A nanobody against a bacterial DUF2442 protein

An aspartate on a β-strand gives this site its character. It can meet a partner in two ways at once, through the negative charge of its side chain and through the hydrogen-bonding groups of its backbone, and nearby lies a nonpolar patch of leucine, valine and phenylalanine. The site belongs to a bacterial DUF2442 domain-containing protein, and the binder is a nanobody (VHH).

The target sequence is: MFLHVISAEYLEDYKIAVSFNNGRRGVADLSGALKGLVFEPLKDKSVFSSFVVDEELETIVWPNGADLAPEYIYFQAFKDDPELQSQFRKWGYVDNHESHTDIKASEVLKNSNKKTTEGFF

The starting nanobody is: QVQLQESGGGLVQPGSSLRLSCAASGFELDKYDMHWVRQAPGKGPEWVSIITKRGDVTNYATSVKGRFSISRDNPSKTLYLQMNSLRPEDSAVYYCARAESLRRGGYGDEDQLEYRGQGTQVTVSS

Backbone model:
């Protein structure tokens, strides 16, 4: 099941209350995401608060067309949840601190830290 | 082959107006949201405006809202930026750009605007 944003509500500053199709709800602090060409304008809170949940993209979209991956919003909302840390590593949002110790050839790296749609929940 | 060609820039005084044009070729303009971006010397690029593929929604950077107007003429494959009440801080090279998605996945800055042309210089000097 792919992660989708179901609803979103502006709270204050750069914080949005969000709910997801997996039944989780939380508050995402997006202040760290407002860099670069199309995200810098969102530092203006009147622009930031003007987002909508786009039904086709199933995520938050701003007036200039910028949007965020549902997985990134989920990470920002639940980044301190100990039960989700392995999922965040699989998505690549937190460092993969495992290192290979080549005791046997069968312990070669087997996974990209960027790809999986299964086991989100 | 996708090409964008900007024109209409120049040297003008504060308070003047200019109309920039962007000629598009190699794609169907009416299938894409279009943007204007500008870059002043020694600064990073700055987003200016969007117009949706049908032309029914426009949005502007706060710094230009109320002074600039974006429009499109899909039959002629042309995008426009009308700039009124120009100020010295509007001096920049102006680019038009095409984008299909401006999604951030959370790893860093992603400038997903594509196929910008060579730009057109606007200089506003007192």
């Amino acid at each position: 099941m792919f992660l989708h944003v179901i609803s979103a509500e502006y709270l204050e500053d750069y914080k949005i209350a969000v709910s997801f199709n997996n039944g989780r709800r939380g508050v995402a602090d997006l202040s760290g995401a407002l860099k670069g060409l199309v995200f810098e304008p969102l530092k203006d809170k009147s622009v930031f608060s003007s987002f909508v949940v786009d039904e086709e993209l199933e995520t938050i979209v701003w007036p200039n067309g910028a949007d965020l991956a549902p997985e990134y919003i989920y990470f920002q909302a639940f980044k301190d949840d100990p039960e989700l840390q392995s999922q965040f590593r699989k998505w690549g949002y937190v460092d993969n601190h495992e290192s290979h110790t080549d005791i046997k050839a069968s312990e070669v790296l087997k996974n990209s830290n960027k790809k999986t749609t299964e086991g989100f929940f | 082959q996708v090409q964008l060609q900007e024109s209409g820039g120049g040297l003008v005084q504060p308070g003047s107006s200019l109309r920039l044009s962007c000629a598009a070729s190699g794609f169907e303009l009416d299938k894409y949201d279009m943007h204007w971006v500008r870059q002043a010397p020694g600064k990073g690029p700055e987003w200016v405006s969007i117009i949706t593929k049908r032309g029914d929604v426009t949005n502007y950077a706060t710094s230009v809202k109320g002074r600039f107007s974006i429009s499109r003429d899909n039959p002629s494959k042309t995008l426009y930026l009308q700039m009124n009440s120009l100020r010295p801080e509007d001096s920049a090279v102006y680019y038009c750009a095409r984008a299909e998605s401006l999604r951030r996945g959370g790893y860093g800055d992603e400038d997903q605007l594509e196929y910008r042309g060579q730009g057109t210089q606007v200089t506003v000097s007192s």

All structures and effects described here come from computation, and none has been measured in the laboratory. Residues are numbered sequentially along each chain, without an antibody numbering scheme. Each mutant is made from the best design so far, called the template, and is compared with it.

In the starting model, the nanobody's CDR3 loop lies along the aspartate, target D67. Binder R103 forms a salt bridge with it, while the backbones of binder L102 and R104 hydrogen-bond to its main chain. R104 also bonds to the backbone of target A33, K35 and A69 and rests against F39 and L68. Framework residues V37, P45 and W47 of the binder gather around target L37, and I50 and N59 of CDR2 meet target N64 and P63, respectively.

The first mutant carries A99->L and G106->F, both in CDR3, and is expected to be a stronger binder. Neither original residue has a lasting contact with the target. The new leucine reaches target L37, whereas the phenylalanine only grazes target K104. The nanobody shifts, giving up the hydrogen bond from its G105 to target Y93 and the packing of its L113 against target L37. Fitting leucine against leucine is a plausible source of the gain, although the two changes cannot be separated. Both pass into the template.

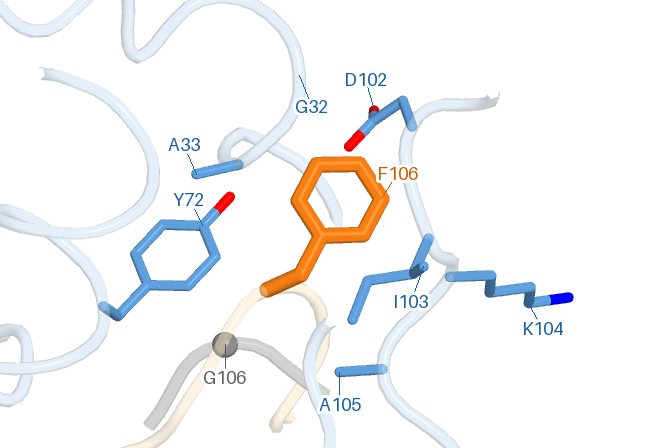
Binder G106->F near target A33, Y72 and K104, with the old side chain in gray, the new one in orange and target residues in blue. The close-ups each come from a single predicted structure, whose polar contacts are dashed; the description keeps to bonds found in a majority of the models.

With L99->V and R104->Y together in CDR3, computed binding goes down sharply. In the template, L99 lies against target L37 and the backbone of R104 bonds to that of target A69; the mutant cannot be placed reliably on the target. Valine has less reach than leucine, and tyrosine puts a rigid, neutral ring in place of a flexible, charged chain. Either could be responsible, and neither is kept.

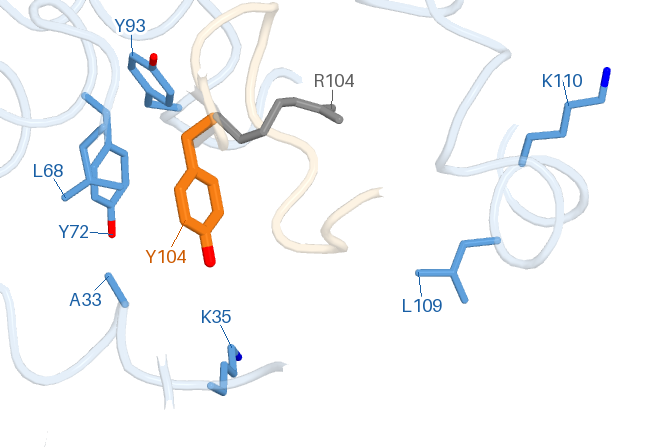
Binder R104->Y, with target A33, K35, L68, Y72 and Y93.

A mutant combining H35->L in CDR1 with Q112->R in CDR3 is expected to be a much weaker binder. The original contacts are faint, with H35 brushing target N64 and Q112 brushing target L37 and V38, yet the mutant has no dependable binding position. Such light contacts do not explain the loss. Position 35 of a nanobody commonly lies beneath CDR3, so an effect on loop shape is possible, but so is an effect of the added charge at 112.

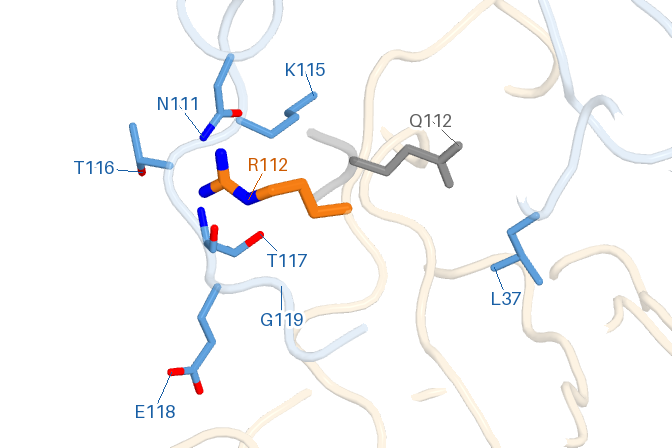
Binder Q112->R, with the mutant superimposed on the template's pose, near target L37, N111, K115 and E118.

The single CDR3 change L102->W makes computed binding go down. Leucine sits against target V38, a good match of two branched aliphatic groups. With tryptophan, the placement of the nanobody becomes uncertain, which suggests that a broad, rigid indole fits poorly between the target's nonpolar loop and its strand.

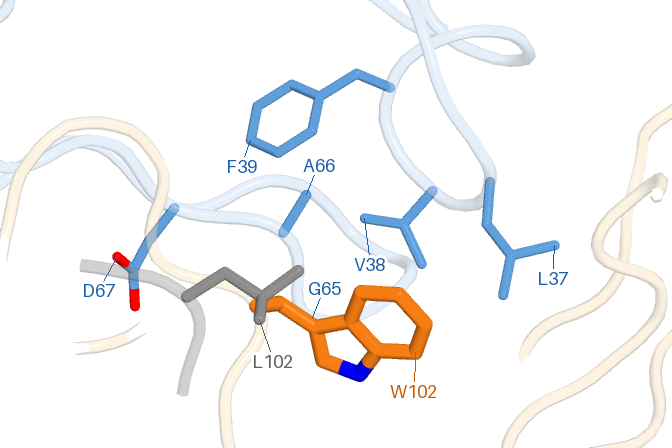
Binder L102->W among target L37, V38, F39, G65 and D67.

L102->F puts a smaller ring at the same position, and this mutant is expected to be a weaker binder too. The nanobody moves, the contact with target V38 disappears, and the phenylalanine finds no stable partner. Nonpolar character alone seems insufficient here, and shape probably matters as well. The template keeps its leucine.

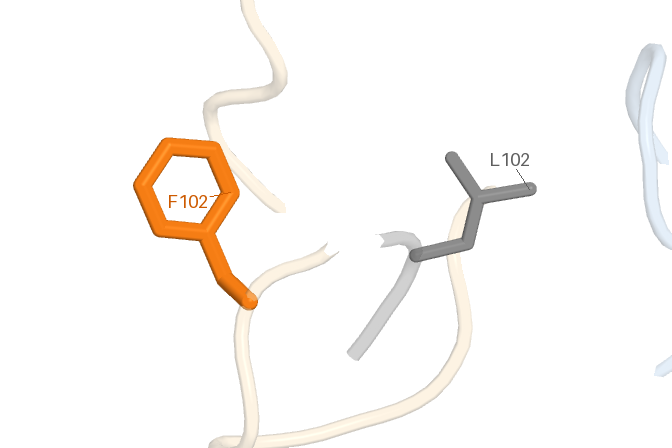
Binder L102->F, with the template superimposed on the mutant's pose and no target residue near enough to be drawn.

When S101->L and L113->V are made together in CDR3, computed binding stays about level. Position 101 has no persistent contact as either serine or leucine. At 113, a glancing touch on target K114 gives way to an equally light one on target L37 as the nanobody shifts. Both positions appear peripheral in this template, though opposing effects could also cancel. The changes are not carried forward.

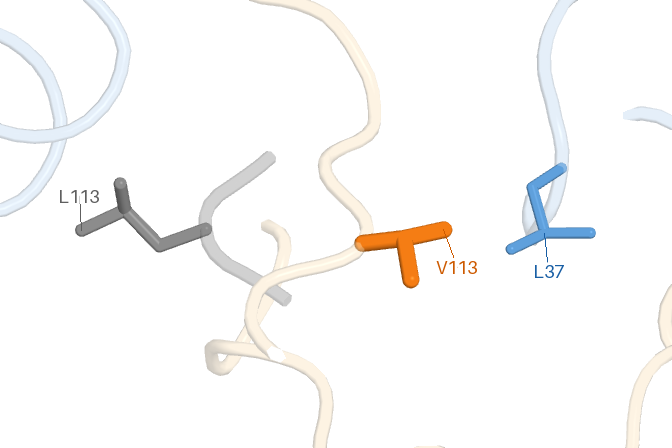
Binder L113->V beside target L37, with the template superimposed on the mutant's pose.

Computed binding goes down with R104->T in CDR3. The arginine's main-chain hydrogen bond to target A69 is lost, and in a shifted complex the threonine lies against target L109 instead. In principle threonine could make the same backbone bond, so the long arginine side chain may be helping to hold the loop where that bond can form.

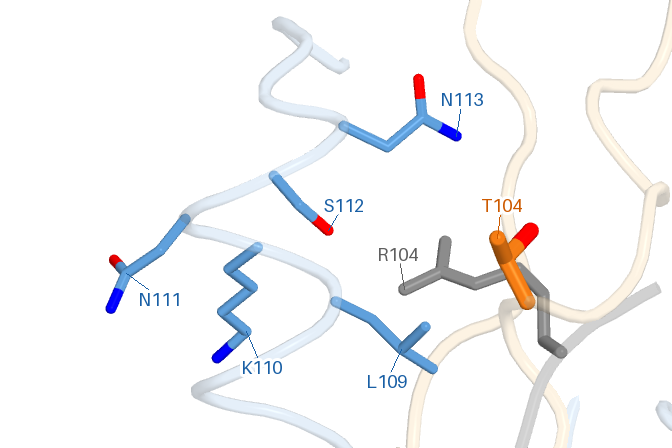
Binder R104->T beside the target segment from L109 to N113.

The mutant R104->V is expected to be a weaker binder than the template. Its contacts look reasonable: valine nestles against target F39 and L68, its backbone bonds to target D67 in place of A69, and the repositioned nanobody brings its P45 against target L37. These contacts do not by themselves account for the decline. Like threonine, however, valine is short, uncharged and branched close to the backbone, and nonpolar packing may be a poor substitute for arginine's reach and polar tip. R104 stays.

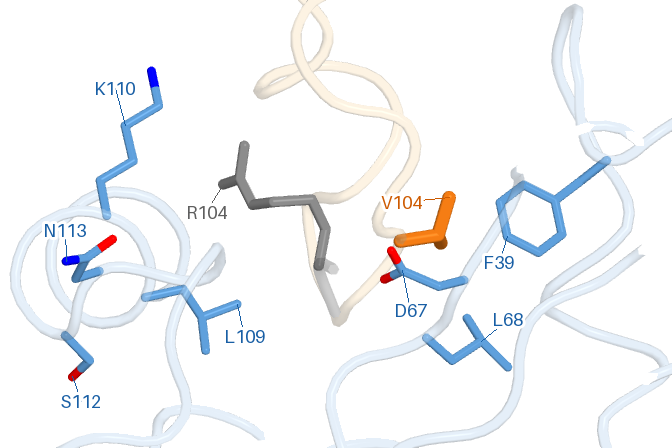
Binder R104->V, with target F39, D67, L68 and L109.

In CDR2, N59->M sends computed binding down. Asparagine both touches target P63 and hydrogen-bonds to its backbone. Methionine spreads across target V47, P63 and N64, but its side chain cannot donate that bond. The nanobody also shifts, restoring the bond from its G105 to target Y93. The wider nonpolar contact may fail to repay the lost polar one, although the movement makes the cause hard to assign.

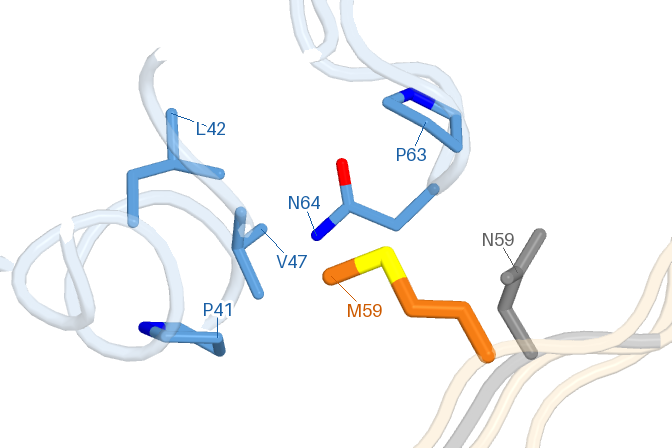
Binder N59->M, with target P41, V47, P63 and N64.

With E114->D at the base of CDR3, the nanobody is expected to be a stronger binder. Glutamate lies against target F121, whereas aspartate, with the same charge and one methylene less, holds no regular contact in the shifted complex. No new interaction at this position explains the gain. The shorter side chain may let the loop or the target's C-terminal tail settle more favorably. D114 joins L99 and F106 in the template.

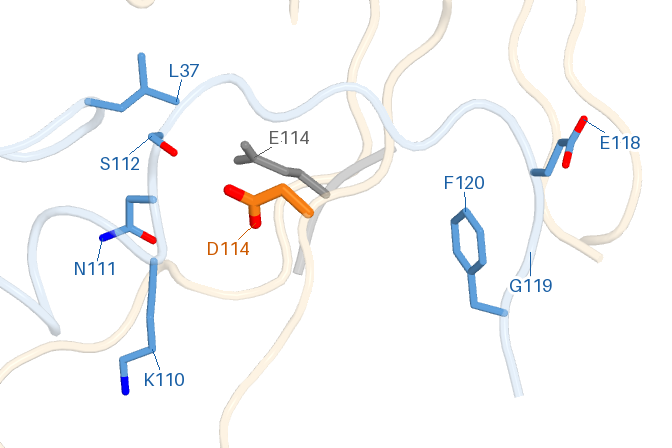
Binder E114->D, with target L37, K110, E118 and F120.

Changing that residue again, D114->S, makes computed binding go down. Serine skims target G119 and F120, where aspartate has no settled partner. Both glutamate and serine thus touch the tail and both rank below aspartate, suggesting that a short, acidic side chain helps by some means other than direct contact. Aspartate is retained.

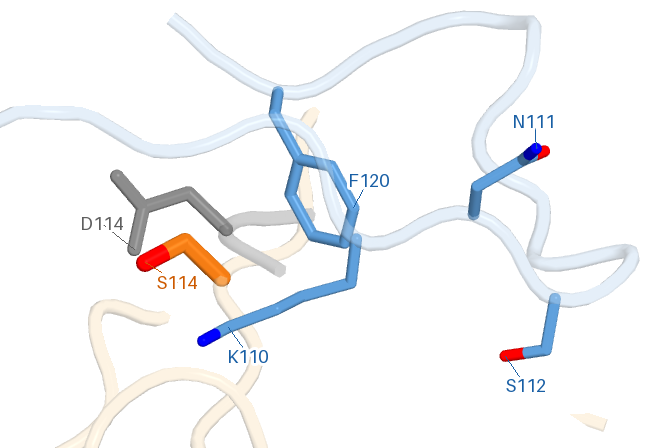
Binder D114->S, with target K110, N111, S112 and F120.

R104->V is now made in the template that carries D114, and computed binding goes down steeply. Here the arginine is extensively engaged. It hydrogen-bonds to the backbone of target A33 and K35, lies along A33, F39 and L68, and pairs its own backbone with D67 and A69. The valine mutant yields no trustworthy arrangement of the two proteins. The same change costs more than it does in the earlier template, plausibly because the arginine now has more to lose.

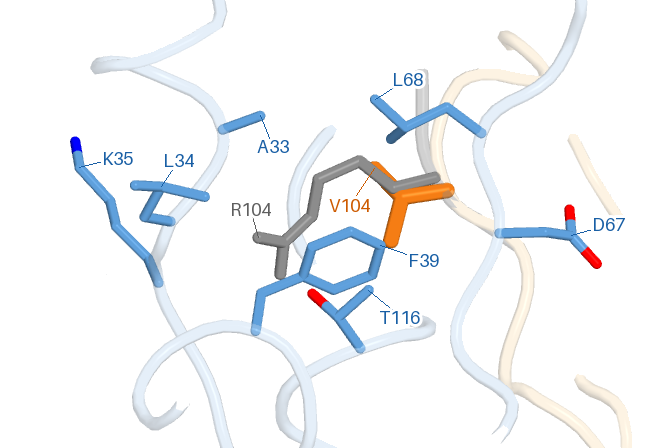
Binder R104->V, with target A33, K35, F39, D67 and L68.

The neighboring CDR3 change, R103->K, is expected to give a far weaker binder. Arginine rests on target D67 and A69 and forms the salt bridge to D67; with lysine, the model cannot settle on a placement. Since lysine is also positive, charge alone appears inadequate. The flat guanidinium group of arginine can meet both oxygens of a carboxylate and lie against adjacent atoms, a geometry that lysine's amine does not reproduce.

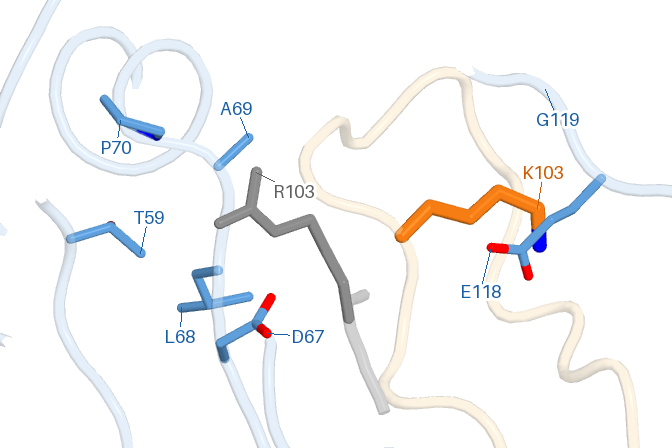
Binder R103->K, with target T59, D67, A69 and P70.

For H35->M in CDR1, computed binding goes down by a wide margin. Histidine makes only a slight contact with target N64, but the methionine mutant has no well-defined position on the target. This time the change stands alone, so position 35 is itself sensitive. The contact is too small to explain why. A role for the polar ring in supporting the binder's own loops would fit both this mutant and the earlier one containing leucine.

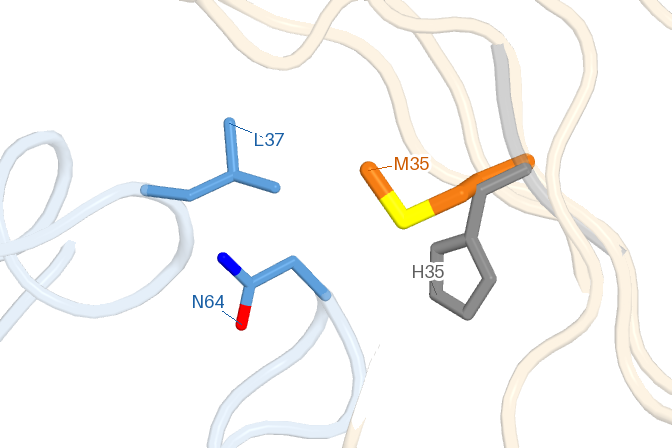
Binder H35->M, with the mutant superimposed on the template's pose, near target L37 and N64.

The CDR3 mutant L102->Y is expected to be a much weaker binder. In this template, leucine fits against target V38 and G65 while its backbone bonds to D67. Tyrosine loses these interactions as the nanobody moves, and merely brushes D67. All three aromatic replacements fare worse than leucine, consistent with a space that suits a branched aliphatic group and accommodates rings poorly.

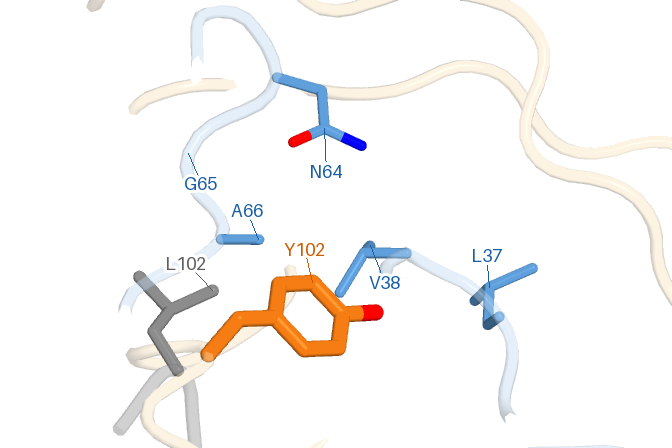
Binder L102->Y, with target L37, V38, N64, G65 and A66.

With F106->D in CDR3, computed binding goes up. Phenylalanine has only marginal contact with target A69 and Y93, and aspartate keeps just a light touch on A69. The nanobody shifts so that its R104 gains contact with target Y72, while its N59 loses the hydrogen bond to target P63, a bond that is evidently dispensable in this setting. A position so little buried by the target may be better served by a small polar group, or the benefit may come indirectly through R104. D106 is carried forward.

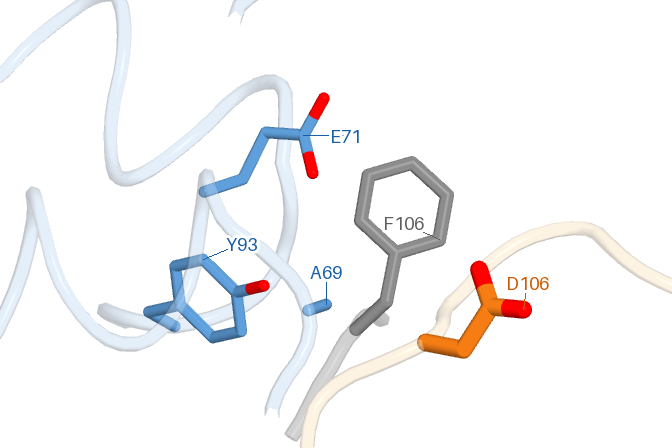
Binder F106->D, with target A69, E71 and Y93.

This last mutant ranks highest in the series. It differs from the start by A99->L, G106->D and E114->D and is expected to be a far stronger binder, although its interface is predicted with only moderate confidence.

Its sequence is: QVQLQESGGGLVQPGSSLRLSCAASGFELDKYDMHWVRQAPGKGPEWVSIITKRGDVTNYATSVKGRFSISRDNPSKTLYLQMNSLRPEDSAVYYCARLESLRRGDYGDEDQLDYRGQGTQVTVSS

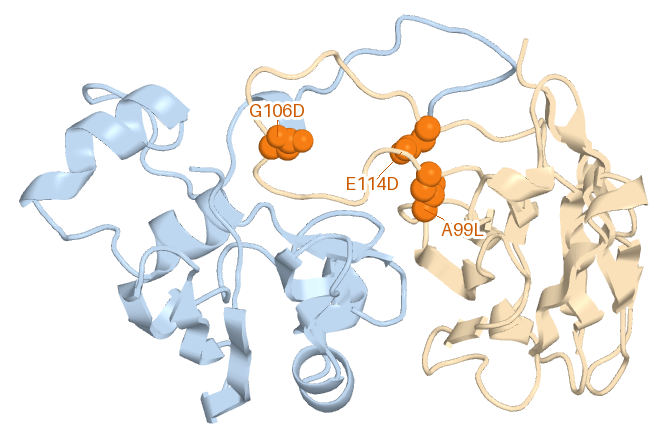
The whole final complex, with the target in pale blue, the binder in pale orange and the side chains that differ from the start as orange spheres.

Against this target, the predictions favor a CDR3 that runs backbone to backbone along target D67 to A69 and presents leucine, arginine and arginine at positions 102 to 104. Binder L102 supplies an aliphatic fit against target V38 and G65, and R103 supplies a guanidinium for target D67. R104 needs length and a polar tip: in the final model it lies against target F39, L68 and Y72, bonds to the backbone of A33 and K35, and forms a salt bridge with E107.

Around this core, the favored design covers target L37 with nonpolar binder residues V37, W47 and L99, and meets target F121 with binder V37, P45, Y95 and R116. It keeps histidine at 35 and asparagine at 59, and has aspartate at 106 and 114, where direct contact is slight or absent. The predictions disfavor aromatic rings at binder position 102, lysine at 103, short branched residues at 104, methionine at 35 or 59, and serine at 114.